Researcher: A histidine, paired with a second among hydrophobic and acidic side chains, marks this site on the glucose-specific phosphotransferase enzyme IIA component from Bacillota.

The target is: MFSFFKKKEAPVEENKTPVLTAYLSGKVIPIDEVKDEVFSSKALGDGLGIEPEGNVIVAPCAGTVSALMEGSKHAVGLTLSNGAEILIHEGIDTVNMEGEGFKYFVKEGQKVNAGDKLLQFDSEKIKAHGYETTCIFVVTNGDEYPDMKLHTGMDAVQGETVIAEF

The starting 83-residue minibinder is: DEEERRRRRERFKRIIREIYEIMGRLMGEEMAEEFEEDMEEIDDEFEGSDGDSEAFQKFVQELLDVVKRYRKRIREARRRRRR

Structure prediction before any mutation:
């Protein structure tokens, strides 16, 4: 009975406490170890970094694409069902590459599911500019979520390893 | 020495550009104009300094303080819209 099936899905939609998986494979570091004063100070919110082992960033959970950097293409913002606003930012100083080596898979306003491709980057071009490839994750309205837990210090598998819990 | 000062000035400009890209997506037009004025004042003060390591650290901290202040204002503006 399909209504019976719908009722079983209701417990799965407790989106008040989304669980986020790694947007990249690689070493997950605490935000204060990111080599950038803006991010490491938490001026833009609490978060973490991943030292990437791949070149395609995927959505860490379901959400809506709320911000794209059309000129520089180095960052993507998602708004989660609980209202949390996350920013995933590829590299350090990479805004100054003016989009070179970056490609979006999504449009502003697009709904995404966990594992959907968001952004591709060329790590060789980033390194050629002398920039770090660290991919930073911050929750820009994180002060509204005091129970949020961040998990760092491990090697993550993209789409599998839990990095954040609300 | 003078090469290091040049590198610090280039780094400072990159920090400002990054901040503009991120923060500009979060503010309305009026708040963004006010933010830009505050950031430009700090940029001008650093340009007028010796550009040494102490000056760089000081003015980067001032940029970060401005960012924190405006993040708070953005949160307050969002709460007002929910009323």
């Amino acid at each position: 009975m399909f209504s019976f099936f719908k009722k079983k899905e209701a417990p799965v939609e407790e989106n008040k406490t989304p669980v986020l998986t790694a947007y990249l494979s690689g070493k997950v570091i605490p935000i204060d170890e990111v080599k950038d004063e803006v991010f490491s100070s938490k001026a833009l919110g609490d978060g973490l970094g991943i030292e990437p082992e791949g070149n395609v960033i995927v959505a860490p959970c379901a959400g809506t694409v709320s911000a794209l950097m059309e000129g520089s293409k180095h960052a993507v913002g998602l708004t989660l069902s609980n209202g949390a606003e996350i920013l995933i930012h590829e590299g350090i100083d990479t805004v100054n590459m003016e989009g070179e080596g970056f490609k979006y898979f999504v449009k502003e306003g697009q709904k995404v599911n966990a594992g959907d491709k968001l952004l591709q980057f060329d790590s060789e071009k980033i390194k050629a500019h002398g920039y770090e490839t660290t991919c930073i994750f911050v929750v820009t309205n994180g002060d509204e979520y005091p129970d949020m837990k961040l998990h760092t210090g491990m090697d993550a598998v993209q789409g599998e390893t839990v990095i954040a819990e609300f | 020495d003078e090469e290091e000062r040049r590198r610090r000035r280039e780094r400072f400009k990159r920090i400002i550009r990054e901040i503009y890209e991120i923060m500009g997506r979060l503010m309305g037009e009026e708040m963004a104009e006010e933010f830009e004025e505050d950031m430009e004042e700090i940029d001008d003060e650093f340009e007028g300094s010796d550009g040494d390591s102490e000056a760089f650290q000081k003015f980067v901290q001032e940029l970060l303080d401005v960012v924190k202040r405006y993040r708070k204002r953005i949160r307050e503006a969002r709460r007002r819209r929910r009323r």

Modeller: Every structure and change in binding discussed here is computed rather than measured.

Researcher: Binder E21, on helix 1, hydrogen-bonds to target S72 and touches V95; R82, on helix 3, pairs with target E144. Is E21Q with R82Q likely to strengthen binding?

Modeller: No, it is predicted to weaken it. Q21 keeps only V95, and Q82 has no lasting partner. Either lost polar contact could be responsible.

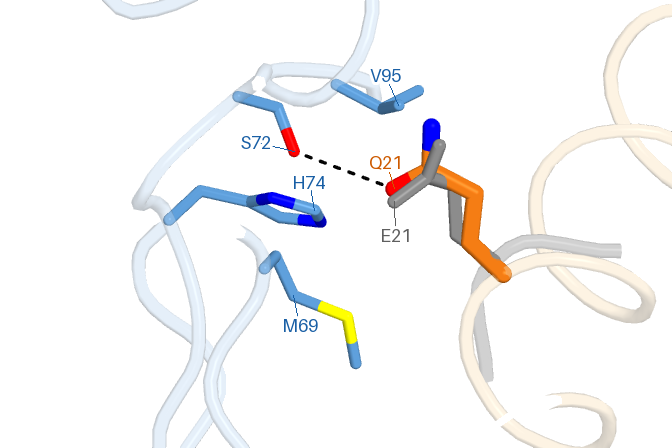
E21Q near target S72 and V95, with the old side chain gray, the new one orange and target residues blue. Throughout, dashed lines are the polar contacts of just the one model drawn; the text goes by what most predictions agree on, which may be fewer bonds.

Researcher: Binder E18, on helix 1, hydrogen-bonds to target H74 and H89. Is the E18D candidate worse than the baseline?

Modeller: No, it is predicted to bind better and becomes the baseline. D18 keeps both hydrogen bonds and the packing against target H89 and V95. The shorter acid may give up less flexibility on binding.

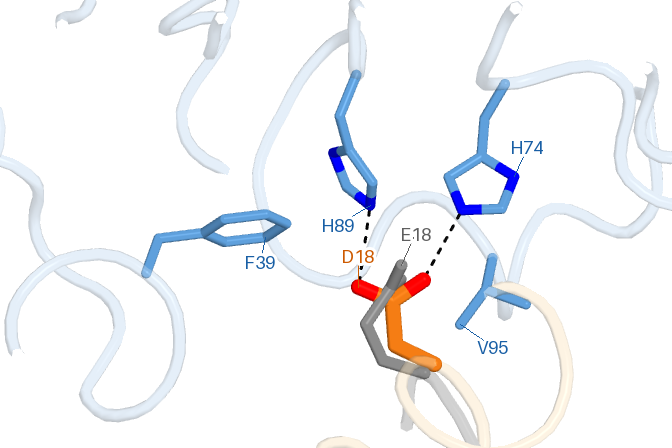
E18D beside target H74, H89 and V95.

Researcher: Binder R17 contacts target V95, N96 and E98, while L64, on helix 3, rests against target V38 and A43. Would R17K with L64I make a poorer binder?

Modeller: No, a better one by prediction, and both carry forward. K17 retains V95 and the E98 salt bridge, and I64 adds target S41. Isoleucine may fit more snugly, but neither mutation is isolated.

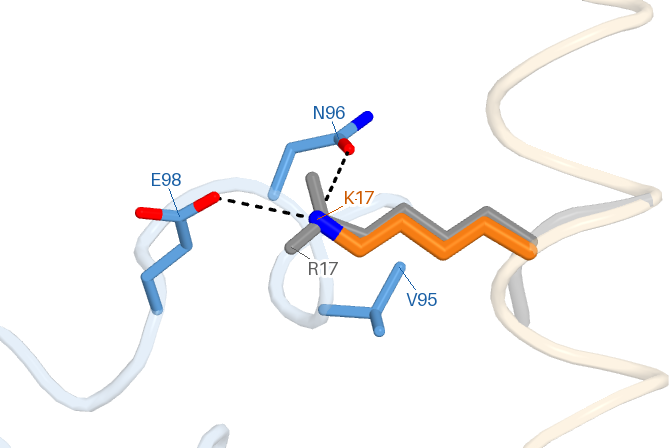
R17K beside target V95, N96 and E98.

Researcher: Binder E45, on helix 2, has no stable target contact. Is E45R likely to help?

Modeller: No, the prediction is neutral, so the baseline stays. R45 finds no partner either, which probably explains it.

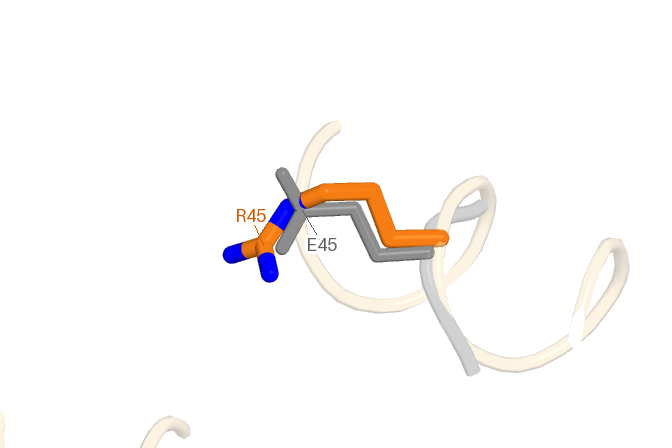
E45R, with no target residue near enough to draw.

Researcher: Binder R11 forms salt bridges with target D36, E37 and D93, and R82 with E85 and E144. Binder V67 and R71 contact target A43 and L44, with R71 also bonding to the T140 backbone. Is a candidate with R11Y, V67M, R71W and R82H worse?

Modeller: Yes, predicted binding is far worse, and the binder shifts. Y11 still reaches D36 and E37, M67 keeps L44, W71 keeps T140, and H82 disengages. Removing arginines from an acidic surface is a plausible cause.

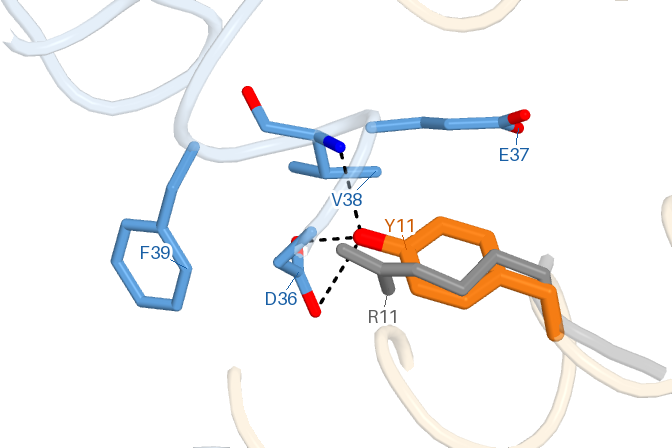
R11Y near target D36, E37 and V38, with the old binder laid onto the new pose.

Researcher: Suppose R14Q, E21D, F56Y and R82K were present. Binder R14 pairs with target D93, F56 touches target E37, and E21 and R82 hold their polar contacts. Would binding suffer?

Modeller: No, it is modelled as about the same, and nothing is kept. The salt bridges and S72 bond go, but Y56 hydrogen-bonds to E37 and binder M23 meets target L44, perhaps compensating.

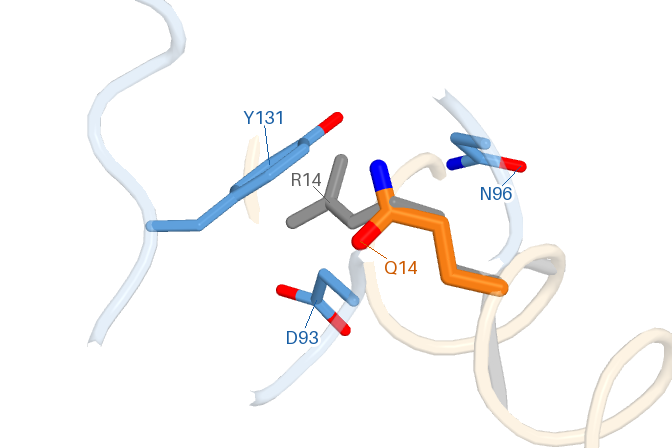
R14Q beside target D93, N96 and Y131.

Researcher: Binder K17 and R78 pair with target E98 and E85, I22 sits against target L44 and L87, and R79 grazes target E144. Are K17D, I22L, R78E and R79Q likely to strengthen binding?

Modeller: No, they are expected to weaken it greatly. Both salt bridges vanish, L22 trades L44 for H89, and E78 faces the like-charged E85. Charge reversal probably contributes.

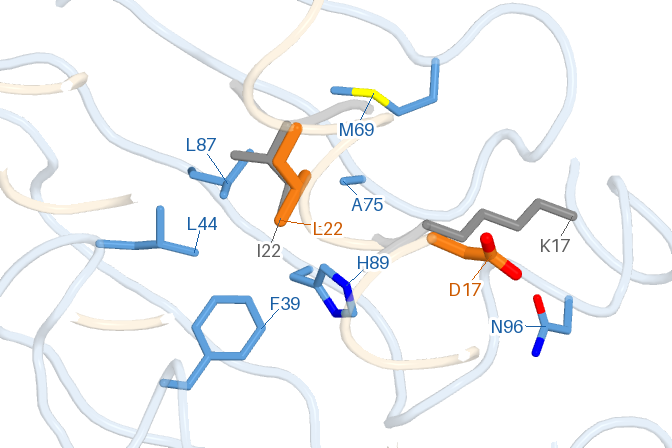
I22L and K17D among target L44, L87, H89 and N96.

Researcher: Binder I19 and L26 touch target V38 and T140, while R11 holds the acidic cluster and E21 holds S72. Is a candidate with R11L, I19L, E21I and L26E worse?

Modeller: Yes, far worse in the prediction. L19 keeps V38, I21 moves to target M69, E26 loses contact, and L11 only brushes D93. The lost salt bridges are a likely cost.

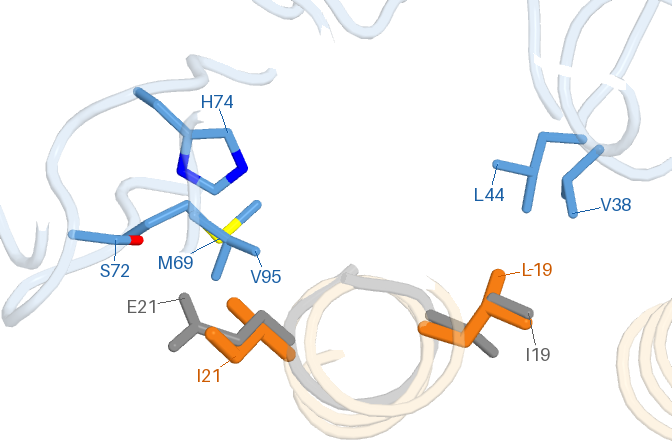
E21I and I19L near target V38, M69 and S72.

Researcher: Would E21Q alone, replacing the acid bonded to target S72, make a poorer binder?

Modeller: No, it is predicted to be about as good, and E21 stays. Q21 touches only V95, so that hydrogen bond seems dispensable in this baseline.

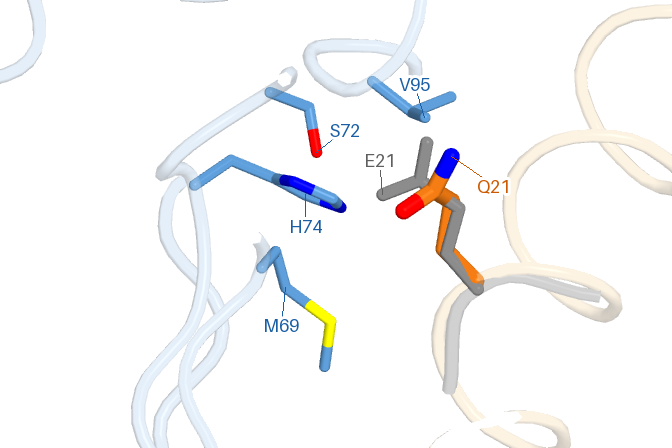
E21Q beside target M69, S72 and V95.

Researcher: Binder I64 touches target V38, S41 and A43, and R78 pairs with E85. Is I64L with R78M likely to help?

Modeller: No, predicted binding weakens. L64 loses S41, and M78 touches E85 without a salt bridge. Either shape or charge could account for it.

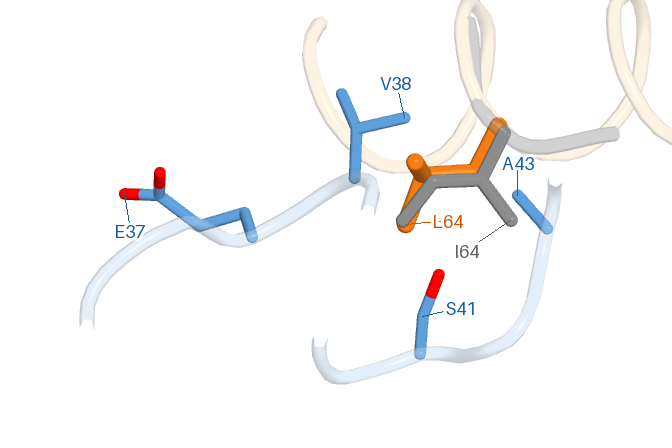
I64L beside target V38, S41 and A43.

Researcher: Is the candidate worse if I64L, at that same patch, comes with R11T, replacing the arginine at the acidic cluster?

Modeller: Yes, it is computed to be far worse. L64 again loses S41, and T11 holds nothing. The larger drop suggests that R11's salt bridges matter considerably.

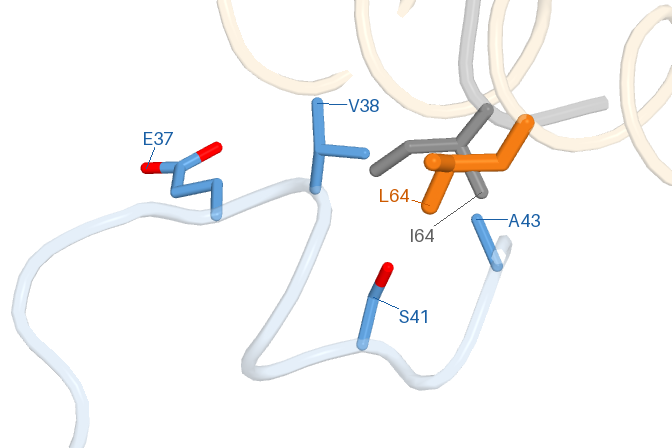
I64L near target E37, V38 and S41.

Researcher: Binder L26 leans on target T140. Would L26M make a poorer binder?

Modeller: No, predicted binding is about level, and the baseline stands. M26 touches T140 too, apparently doing the same job.

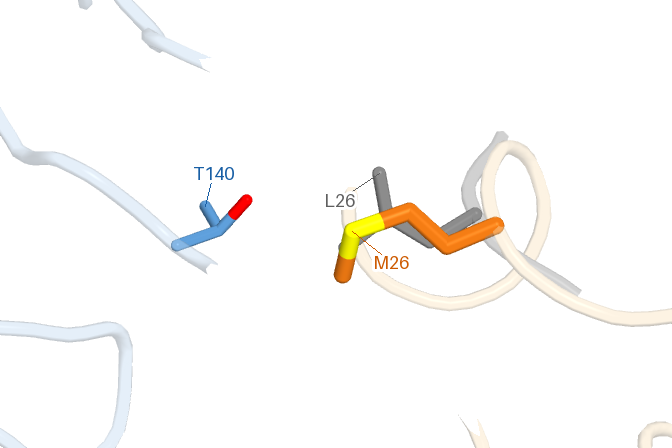
L26M beside target T140.

Researcher: Are R11F and E21V, replacing the binder's links to the acidic cluster and S72, likely to strengthen binding?

Modeller: No, a large loss is predicted. V21 lies against target M69 and V95, while F11 merely skims E37 and D93. Its ring presumably cannot replace the positive charge.

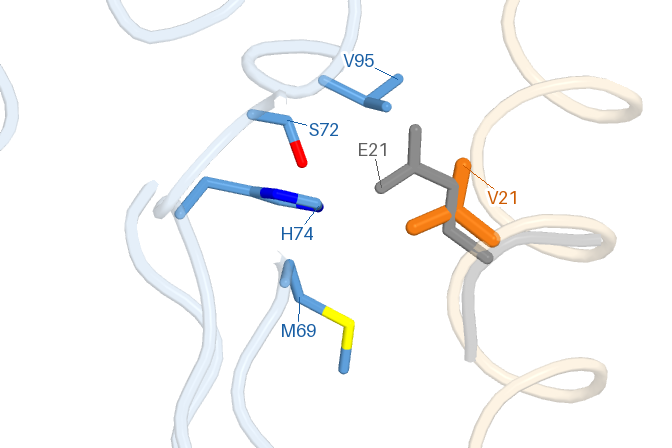
E21V near target M69, S72 and V95.

Researcher: Binder R25 contacts target A67, L68 and M69 and pairs with E108. Binder E10 has no partner, L26 touches T140, and F56 touches E37. Is a candidate with E10G, R25P, L26K and F56Y worse?

Modeller: No, it is predicted to be better, and all four enter the baseline. K26 forms a salt bridge with target E85, and Y56 hydrogen-bonds to E37. Those gains may outweigh G10 and P25, which make no lasting contact and would usually destabilize a helix. No single mutation can be credited.

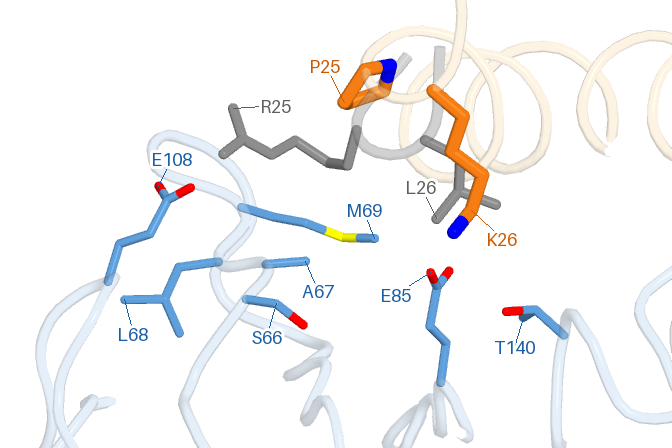
R25P and L26K near target M69, E85, E108 and T140.

Researcher: Binder I22 rests on target L44 and L87, and R82 now lacks a partner. Would I22F with R82S make a poorer binder?

Modeller: Yes, a poorer one by prediction. S82 stays free and F22 adds target F39 and M69, but binder M23 loses L44. The ring may crowd its neighbours, though the contacts do not settle this.

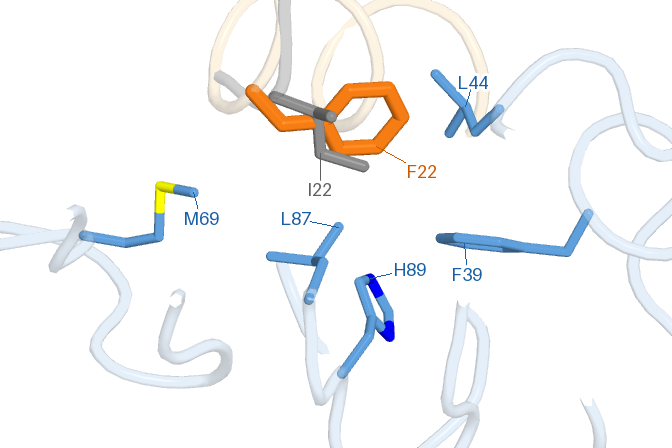
I22F among target F39, L44, M69 and L87.

Researcher: Binder E21 contacts target M69, S72 and V95; I22, target L44 and L87; V60, target E37; and I64, target V38 and S41. Are E21W, I22Q, V60K and I64Y likely to help?

Modeller: No, modelled binding falls sharply. W21 spreads over target A67 to M69, Q22 keeps its neighbours, K60 pairs with D93, and Y64 reaches E37. The binder shifts and R11 loses its D36 and E37 salt bridges, possibly because of the added bulk.

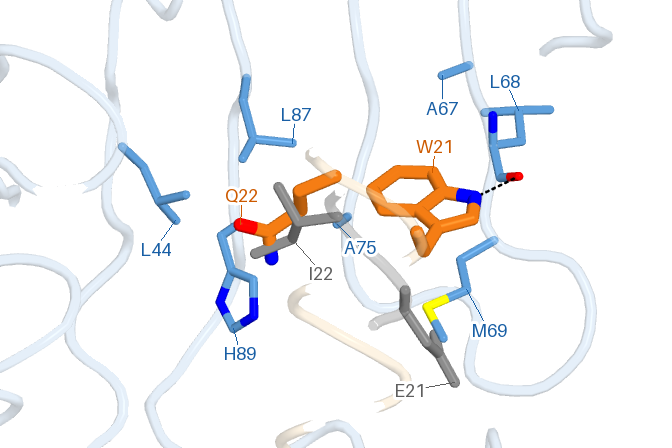
E21W and I22Q near target L44, A67, M69 and L87.

Researcher: Binder D18 bonds to the histidines, K26 and R78 pair with target E85, and I64 touches V38 and S41. Is a candidate with D18L, K26R, I64V and R78I worse?

Modeller: Yes, it is predicted to be far worse. L18 touches target F39 and H89 without hydrogen bonds, R26 turns to T140, V64 loses V38, and I78 only grazes E85. Packing apparently cannot replace the polar contacts.

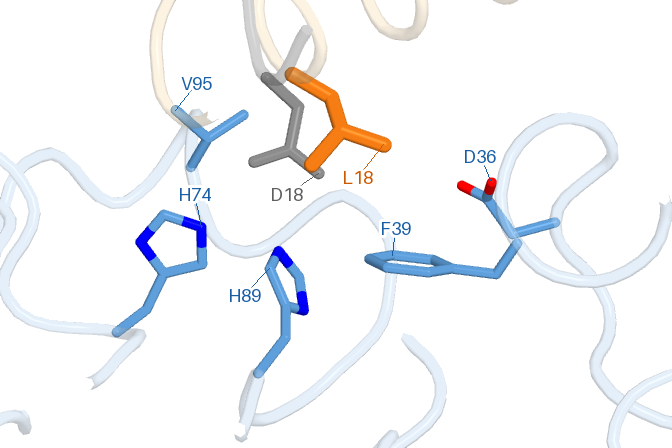
D18L beside target F39, H74 and H89.

Researcher: Suppose D18M, I19M, E21K and R78Q were present, replacing binder residues that respectively hold the histidines, brush V38, bond to S72 and pair with E85. Would binding suffer?

Modeller: Yes, severely in the prediction. M18, M19 and K21 touch target F39, V38 and M69, and Q78 lets go. Losing the histidine bonds is again a likely factor, though not an isolated one.

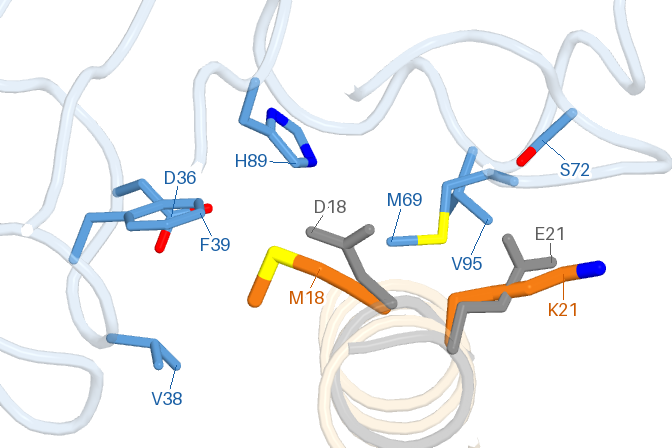
D18M and E21K near target F39, M69, S72 and H89.

Researcher: Which design is best overall?

Modeller: The one carrying E10G, R17K, E18D, R25P, L26K, F56Y and L64I. It is predicted to bind far better than the start, with a confidently modelled interface.

Its sequence is: DEEERRRRRGRFKRIIKDIYEIMGPKMGEEMAEEFEEDMEEIDDEFEGSDGDSEAYQKFVQELIDVVKRYRKRIREARRRRRR

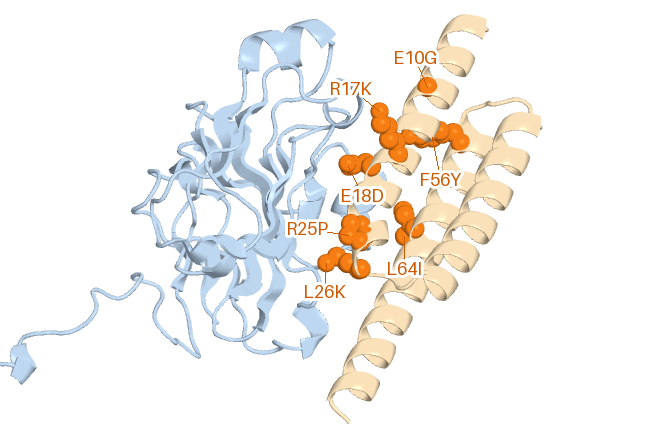
The final complex, with the target pale blue, the binder pale orange and side chains that differ from the start as orange spheres.

Researcher: What does this target want from a binder?

Modeller: The predictions favor a short acid at binder position 18, facing target H74 and H89, and arginine at 11, facing target D36, E37 and D93. They favor moderate hydrophobic bulk nearby: isoleucine at 22 against target L44 and L87, and at 64 against target V38 and S41. Around these, binder K17, K26, R75 and R78 meet target acids, R71 bonds to the target backbone, and Y56 bonds to target E37. Position 21 tolerates glutamine.

They disfavor uncharged replacements at 11, hydrophobic ones at 18, acids facing target acids, and large rings at 21, 22 or 64, although all these warnings rest on combined mutations.